# Reading a nanobody interface on a cupin domain

Our starting design is a nanobody of 115 residues, modelled against a patch of strands and loops on its target, the C-terminal cupin domain of a type II phosphomannose isomerase from Pseudomonadota.

Here is the target: MANTYKRGDKDNRPWGTWEVLDAGDNFCVKRICVTPGNILSLQSHNFRSEHWIIVKGEAVVTLGEEKIVKKADESVYIPVKTKHRIQNDTKENMEFIEIQTGDNLDENDIIRYEDVYGRTK

And here is the starting nanobody: QVQLQESGGGLVQAGGSLRLSCAVSGITVDDIAMYWYRQAPGKQRELVAIIAIGGNTQYADSAKGRFTISRDNTKNTVYLQMDNLKPEDTAVYYCNAFKRSVNYWGQGTQVTVSS

We number each chain sequentially, without an antibody numbering scheme. Nothing here is measured: the structures are computed, and every effect on binding is a judgment drawn from those predictions.

Let's begin at the target's Lys67. The nanobody's Tyr37, Asn96 and Asn103 hydrogen-bond to it, while Tyr35 and Phe98 lie against it. Tyr35 also hydrogen-bonds to target Gln87, and Phe98 covers target Val60 and Val69.

Now move to CDR2. Ile50 and Ala52 rest on target Ile39, Ile53 meets target Gly37 and Asp89, and Gly54 pairs its backbone with that same glycine. Asn56 engages target Tyr117, and Gln58 reaches target Leu40, Arg85 and Glu114. That glutamate also forms a salt bridge with Lys64 of the nanobody's framework.

Each round mutates the best design so far and is compared with it.

## Round 1: asparagine 103 to glutamate

We change asparagine 103 to glutamate in CDR3, and predicted binding is far weaker. The asparagine hydrogen-bonds to target Lys67, so you might expect an acid to make a salt bridge there. But the variant has no reliable placement on the target, leaving no contacts to explain the loss. We keep the starting design.

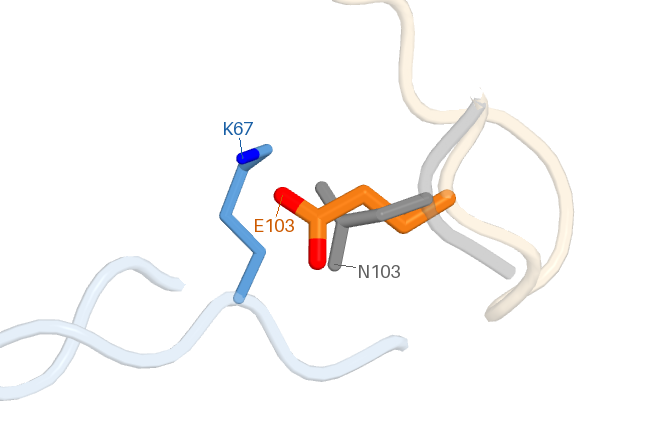
Asparagine 103 to glutamate, overlaid on the earlier pose beside target Lys67, with the old side chain gray, the new one orange and the target blue. In every panel, a dashed line is a polar contact in that particular model; only those that persist from model to model count as bonds in the text.

## Round 2: threonine 57 to histidine

With threonine 57 to histidine, in CDR2, predicted binding is essentially unchanged. The threonine only grazes target Val116, whereas histidine lies against target Gly118 and Arg119 and hydrogen-bonds to the Gly118 backbone. Added contact evidently need not bring a benefit, and threonine stays.

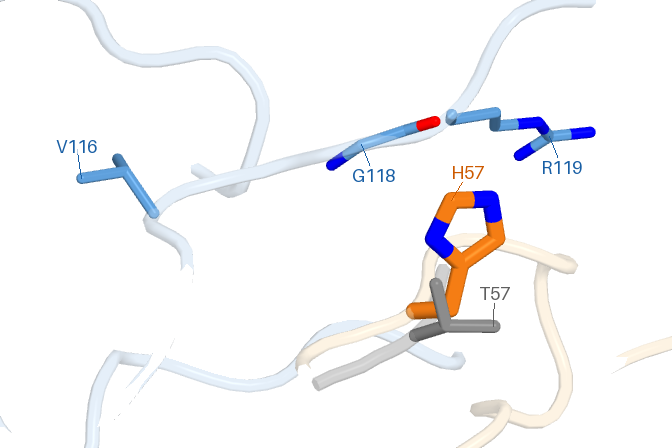
Threonine 57 to histidine, with target Val116, Gly118 and Arg119.

## Round 3: aspartate 31 to threonine

Mutating aspartate 31 to threonine in CDR1 leaves predicted binding about the same. The aspartate brushes target Lys91, and the threonine finds no lasting partner. This suggests a peripheral position whose charge matters little. We retain aspartate.

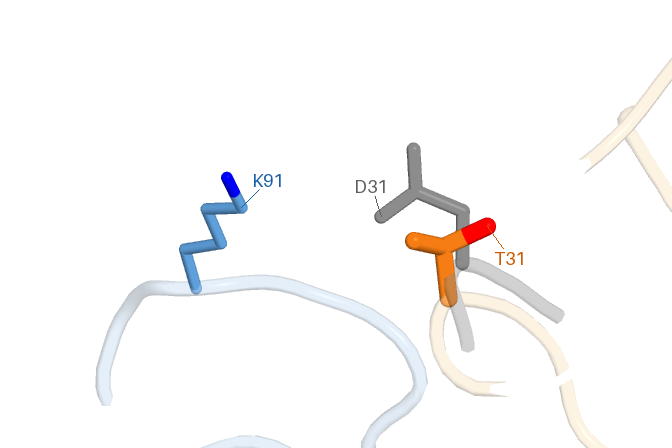
Aspartate 31 to threonine, with target Lys91.

## Round 4: tyrosine 35 to phenylalanine, isoleucine 50 to glutamine, isoleucine 53 to phenylalanine, phenylalanine 98 to methionine

Together, these mutations across the three CDRs greatly reduce predicted binding, and we keep none. They remove the hydroxyl that bonds to target Gln87, put a polar group by target Ile39, add bulk near target Gly37 and take the ring off target Val60 and Val69. No dependable pose emerges, and this round alone cannot apportion the blame.

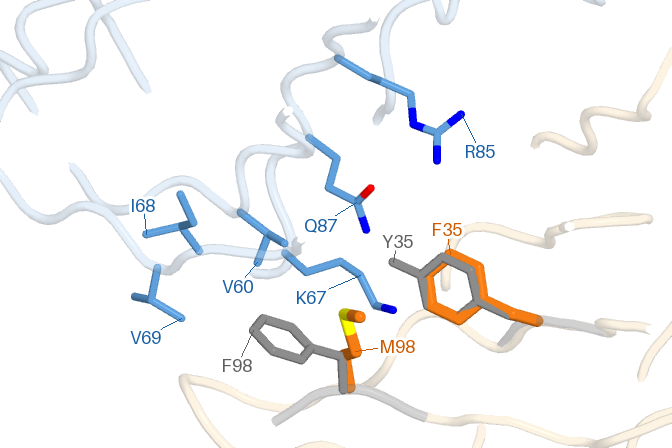
Phenylalanine 98 to methionine and tyrosine 35 to phenylalanine, overlaid on the earlier pose near target Val60, Lys67, Val69 and Gln87.

## Round 5: phenylalanine 98 to methionine

On its own, phenylalanine 98 to methionine underperforms badly in silico. The CDR3 ring spans target Val60, Lys67 and Val69, and with methionine the nanobody cannot be placed with confidence. Methionine is hydrophobic too, but narrow and flexible, so this patch probably favors a broad, rigid face. Phenylalanine stays.

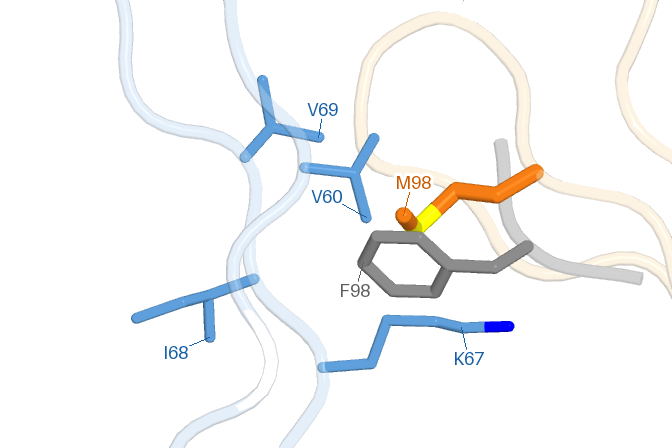
Phenylalanine 98 to methionine, with target Val60, Lys67, Ile68 and Val69.

## Round 6: aspartate 31 to proline, isoleucine 53 to threonine, asparagine 96 to alanine, phenylalanine 98 to leucine

Predicted binding is much weaker with this set, and we discard it. Alanine cannot make Asn96's hydrogen bond to target Lys67, and leucine lacks Phe98's ring. Threonine offers target Gly37 and Asp89 less nonpolar surface, while proline constrains CDR1. Any of these could contribute, and there is no trustworthy pose to consult.

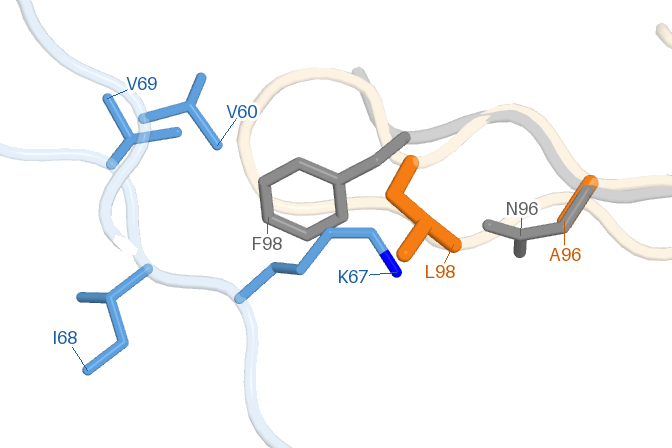
Phenylalanine 98 to leucine and asparagine 96 to alanine, overlaid on the earlier pose near target Val60, Lys67, Ile68 and Val69.

## Round 7: tyrosine 59 to alanine

We take tyrosine 59 to alanine, at the end of CDR2, and predicted binding is improved. The tyrosine only skims target Tyr113 and Glu114; alanine skims those and Asp115. Nearby, though, the nanobody's Asp61 now settles against target Tyr113. Perhaps removing a bulky, little-used ring lets this stretch fit more closely. This becomes the best design so far.

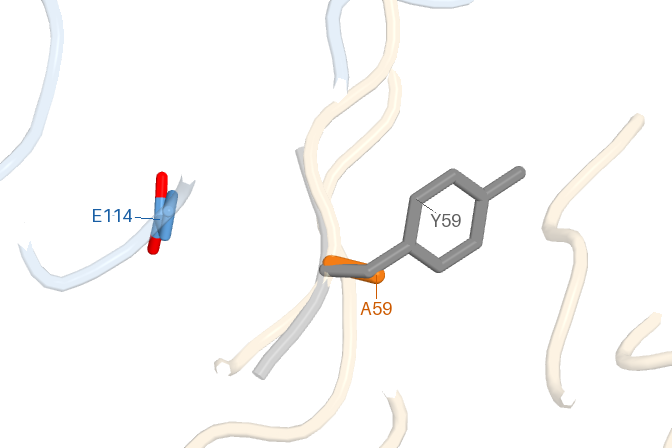
Tyrosine 59 to alanine, with target Glu114.

## Round 8: alanine 33 to histidine

Alanine 33 to histidine, in CDR1, sharply reduces predicted binding. The alanine lightly touches target Gln87 and Asp89, and the histidine variant finds no convincing pose. Light contact does not guarantee spare room, and the ring may simply be too large. We keep alanine.

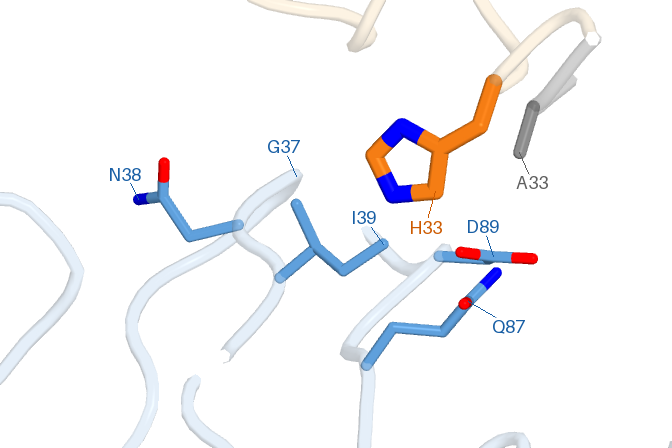
Alanine 33 to histidine, with target Gly37, Asn38, Ile39, Gln87 and Asp89.

## Round 9: aspartate 31 to asparagine, glycine 54 to serine, glycine 55 to leucine, asparagine 96 to lysine

This combination underperforms by a wide margin in silico and is dropped. Its placement is uncertain, so we reason from the old contacts. Lysine replaces a hydrogen-bond partner of target Lys67 with a like charge, which could repel it. Side chains also appear at Gly54, beside target Gly37, and Gly55, near target Gly118 through Thr120. We cannot single out a cause.

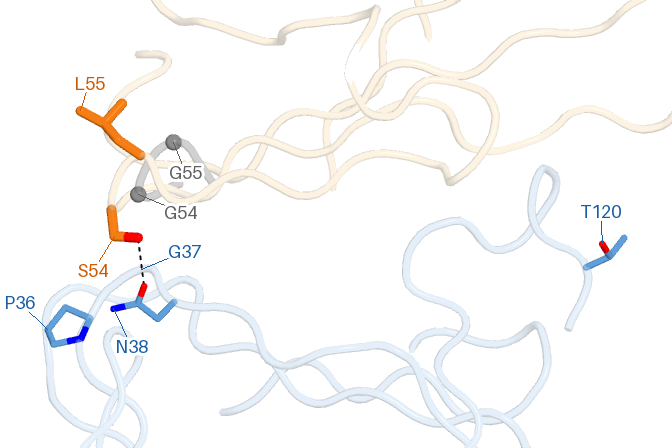
Glycine 54 to serine and glycine 55 to leucine, with target Pro36, Gly37, Asn38 and Thr120.

## Round 10: alanine 33 to serine

With alanine 33 to serine, predicted binding is weaker. Yet serine turns alanine's faint contacts with target Gln87 and Asp89 into hydrogen bonds, so the contacts alone don't explain the result. Possibly those bonds fail to repay the cost of stripping water from the hydroxyl. Alanine stays.

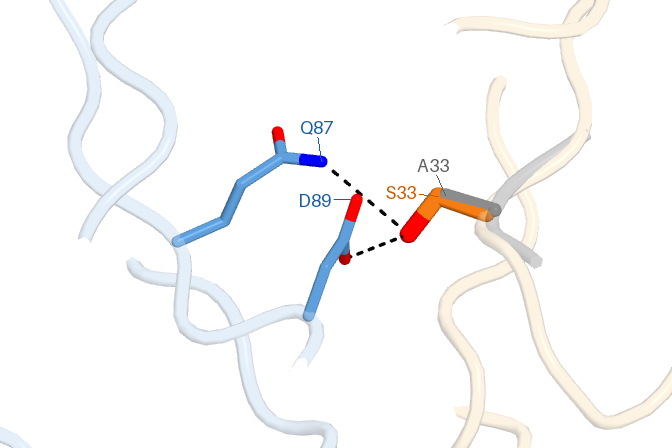
Alanine 33 to serine, with target Gln87 and Asp89.

## Round 11: tyrosine 35 to phenylalanine

Changing just tyrosine 35 to phenylalanine makes predicted binding far weaker. This CDR1 tyrosine leans on target Lys67 and hydrogen-bonds to target Gln87. Phenylalanine lacks only the hydroxyl, yet the complex no longer has a well-defined pose. We infer that the hydrogen bond is an important anchor, and we keep tyrosine.

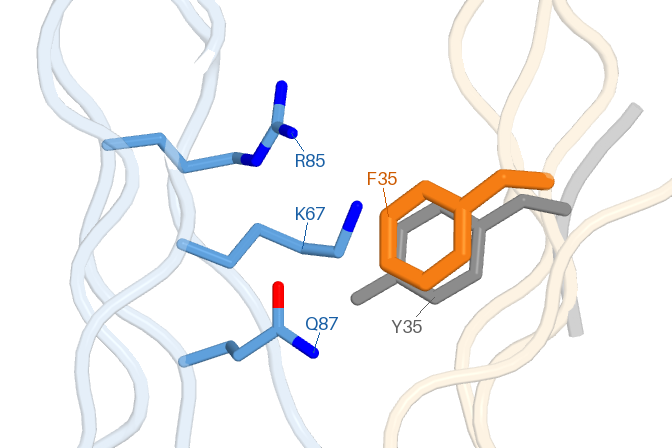
Tyrosine 35 to phenylalanine, with target Lys67, Arg85 and Gln87.

## Round 12: tyrosine 35 to aspartate

Tyrosine 35 to aspartate underperforms severely in silico, and we set it aside. An acid near target Lys67 sounds attractive, but no credible pose results. Aspartate has no ring to lay along the lysine and is probably too short to reach target Gln87.

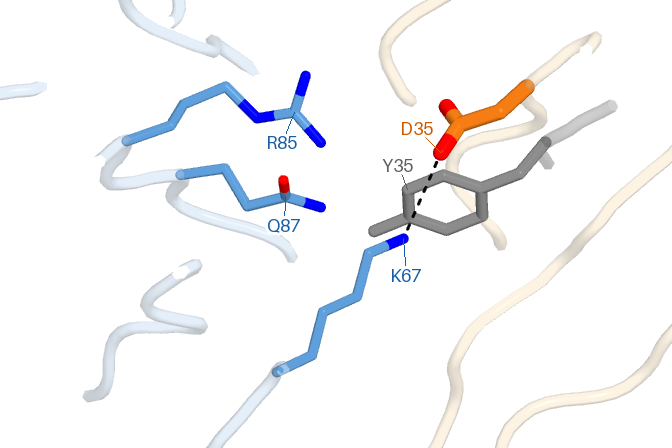
Tyrosine 35 to aspartate, with target Lys67, Arg85 and Gln87.

## Round 13: tyrosine 35 to tryptophan

For tyrosine 35 to tryptophan, predicted binding is reduced, though less drastically. Tryptophan presses against target Lys67 and Gln87 but loses the hydrogen bond. Elsewhere, Ile53 loses its packing against target Gly37, as does Asp61 against target Tyr113. The larger ring may nudge the whole nanobody out of position. Tyrosine remains.

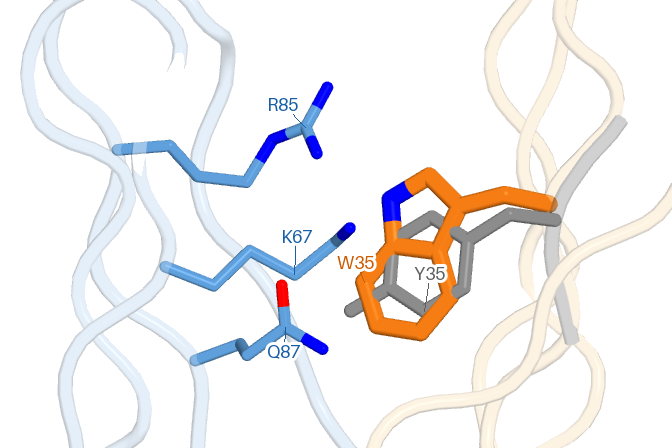
Tyrosine 35 to tryptophan, with target Lys67, Arg85 and Gln87.

## Round 14: glycine 54 to alanine

When we change glycine 54 to alanine in CDR2, predicted binding is stronger. Alanine preserves the backbone hydrogen bond to target Gly37 and adds packing against it, and neighboring Ile53 gains its own backbone bond to that glycine. A target glycine leaves its backbone accessible, and the added methyl plausibly fills space there while steadying the nanobody's turn. We carry Ala54 forward with Ala59.

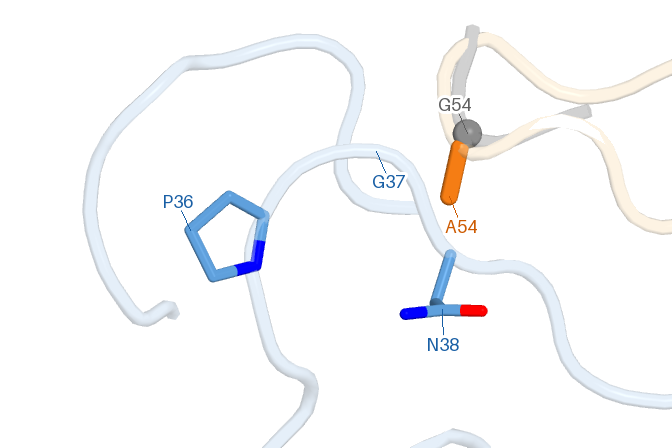
Glycine 54 to alanine, with target Pro36, Gly37 and Asn38.

## Round 15: glutamine 58 to glutamate

Glutamine 58 to glutamate, also in CDR2, leaves predicted binding roughly unchanged. In the best design so far, glutamine sits against target Ile39 and Glu114 and hydrogen-bonds to target Arg85. Glutamate makes a salt bridge with that arginine, bonds to the backbone of target Leu42, and contacts target Leu42, Tyr113 and Glu114. Having that acid nearby may offset the attraction to the arginine. The best design so far stands.

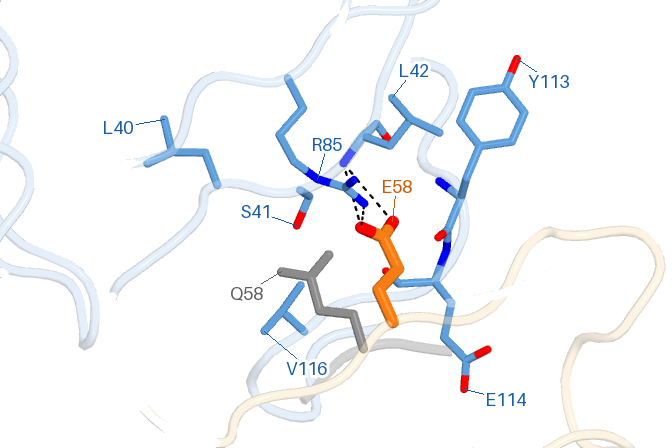
Glutamine 58 to glutamate, with target residues including Leu42, Arg85, Tyr113 and Glu114.

## Round 16: phenylalanine 98 to tyrosine

With phenylalanine 98 to tyrosine, predicted binding is greatly reduced. The ring still covers target Val60, Lys67 and Val69, and even gains a hydrogen bond to the Lys67 backbone. However, packing against target Ile68 disappears, as does Ile53's backbone bond to target Gly37. Accommodating the hydroxyl may shift the nanobody, although these modest changes hardly account for so large a loss. We keep phenylalanine.

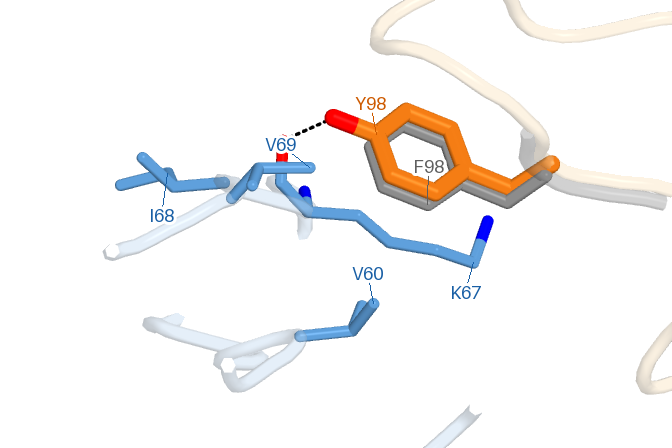
Phenylalanine 98 to tyrosine, with target Val60, Lys67, Ile68 and Val69.

## Round 17: isoleucine 32 to valine, glutamine 58 to glutamate, serine 101 to glycine, asparagine 103 to glutamate

This set outperforms the best design so far in silico, and we keep all four mutations. Glu103 replaces a hydrogen bond to target Lys67 with a salt bridge. Glu58 does likewise with target Arg85 and lies against target Ile39, Ser41, Glu114 and Val116, despite the like charge on Glu114. Before and after, position 32 in CDR1 has no persistent contact, and position 101 in CDR3 just brushes target Val69.

It is tempting to credit the salt bridges. But remember that Glu58 alone makes little difference, and Glu103 alone, in the starting design, is strongly unfavorable. Perhaps Gly101, Val32 or the earlier alanines help the loops position these charges. No variant isolates that, so the credit goes to the combination.

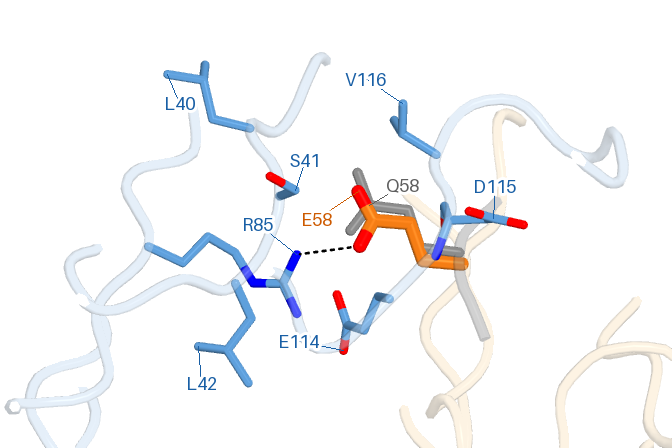
Glutamine 58 to glutamate, with target residues including Ser41, Arg85, Glu114 and Val116.

## The design with Val32, Ala54, Glu58, Ala59, Gly101 and Glu103

That round gives us the best design overall: QVQLQESGGGLVQAGGSLRLSCAVSGITVDDVAMYWYRQAPGKQRELVAIIAIAGNTEAADSAKGRFTISRDNTKNTVYLQMDNLKPEDTAVYYCNAFKRGVEYWGQGTQVTVSS

Its predicted binding is far stronger than the starting design's, and its interface is modelled with confidence.

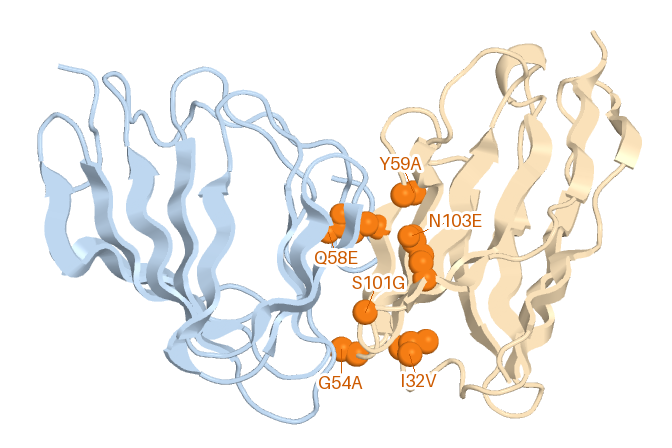
The whole final complex, with the target pale blue, the nanobody pale orange and the side chains that differ from the start as orange spheres.

So what does this target want? Around its Lys67, the predictions favor specific aromatics on the binder: tyrosine at 35, with a hydroxyl for target Gln87, and phenylalanine at 98, with a plain ring for target Val60, Ile68 and Val69. The binder's Tyr37 and Asn96 supply polar partners for the lysine.

Along the target loop bearing Gly37 and Ile39, they favor nonpolar packing from the binder's Ile50, Ala52, Ile53 and Ala54, with backbone hydrogen bonds from the last two. Alanine is preferred at binder positions 33 and 59. Glutamates at 58 and 103, facing target Arg85 and Lys67, are favored as part of the final combination, with no sign that either helps alone.

The predictions argue against replacing either aromatic, even with a close relative, against a larger or polar side chain at binder position 33, and against assuming that an extra hydrogen bond or an opposite charge will help by itself.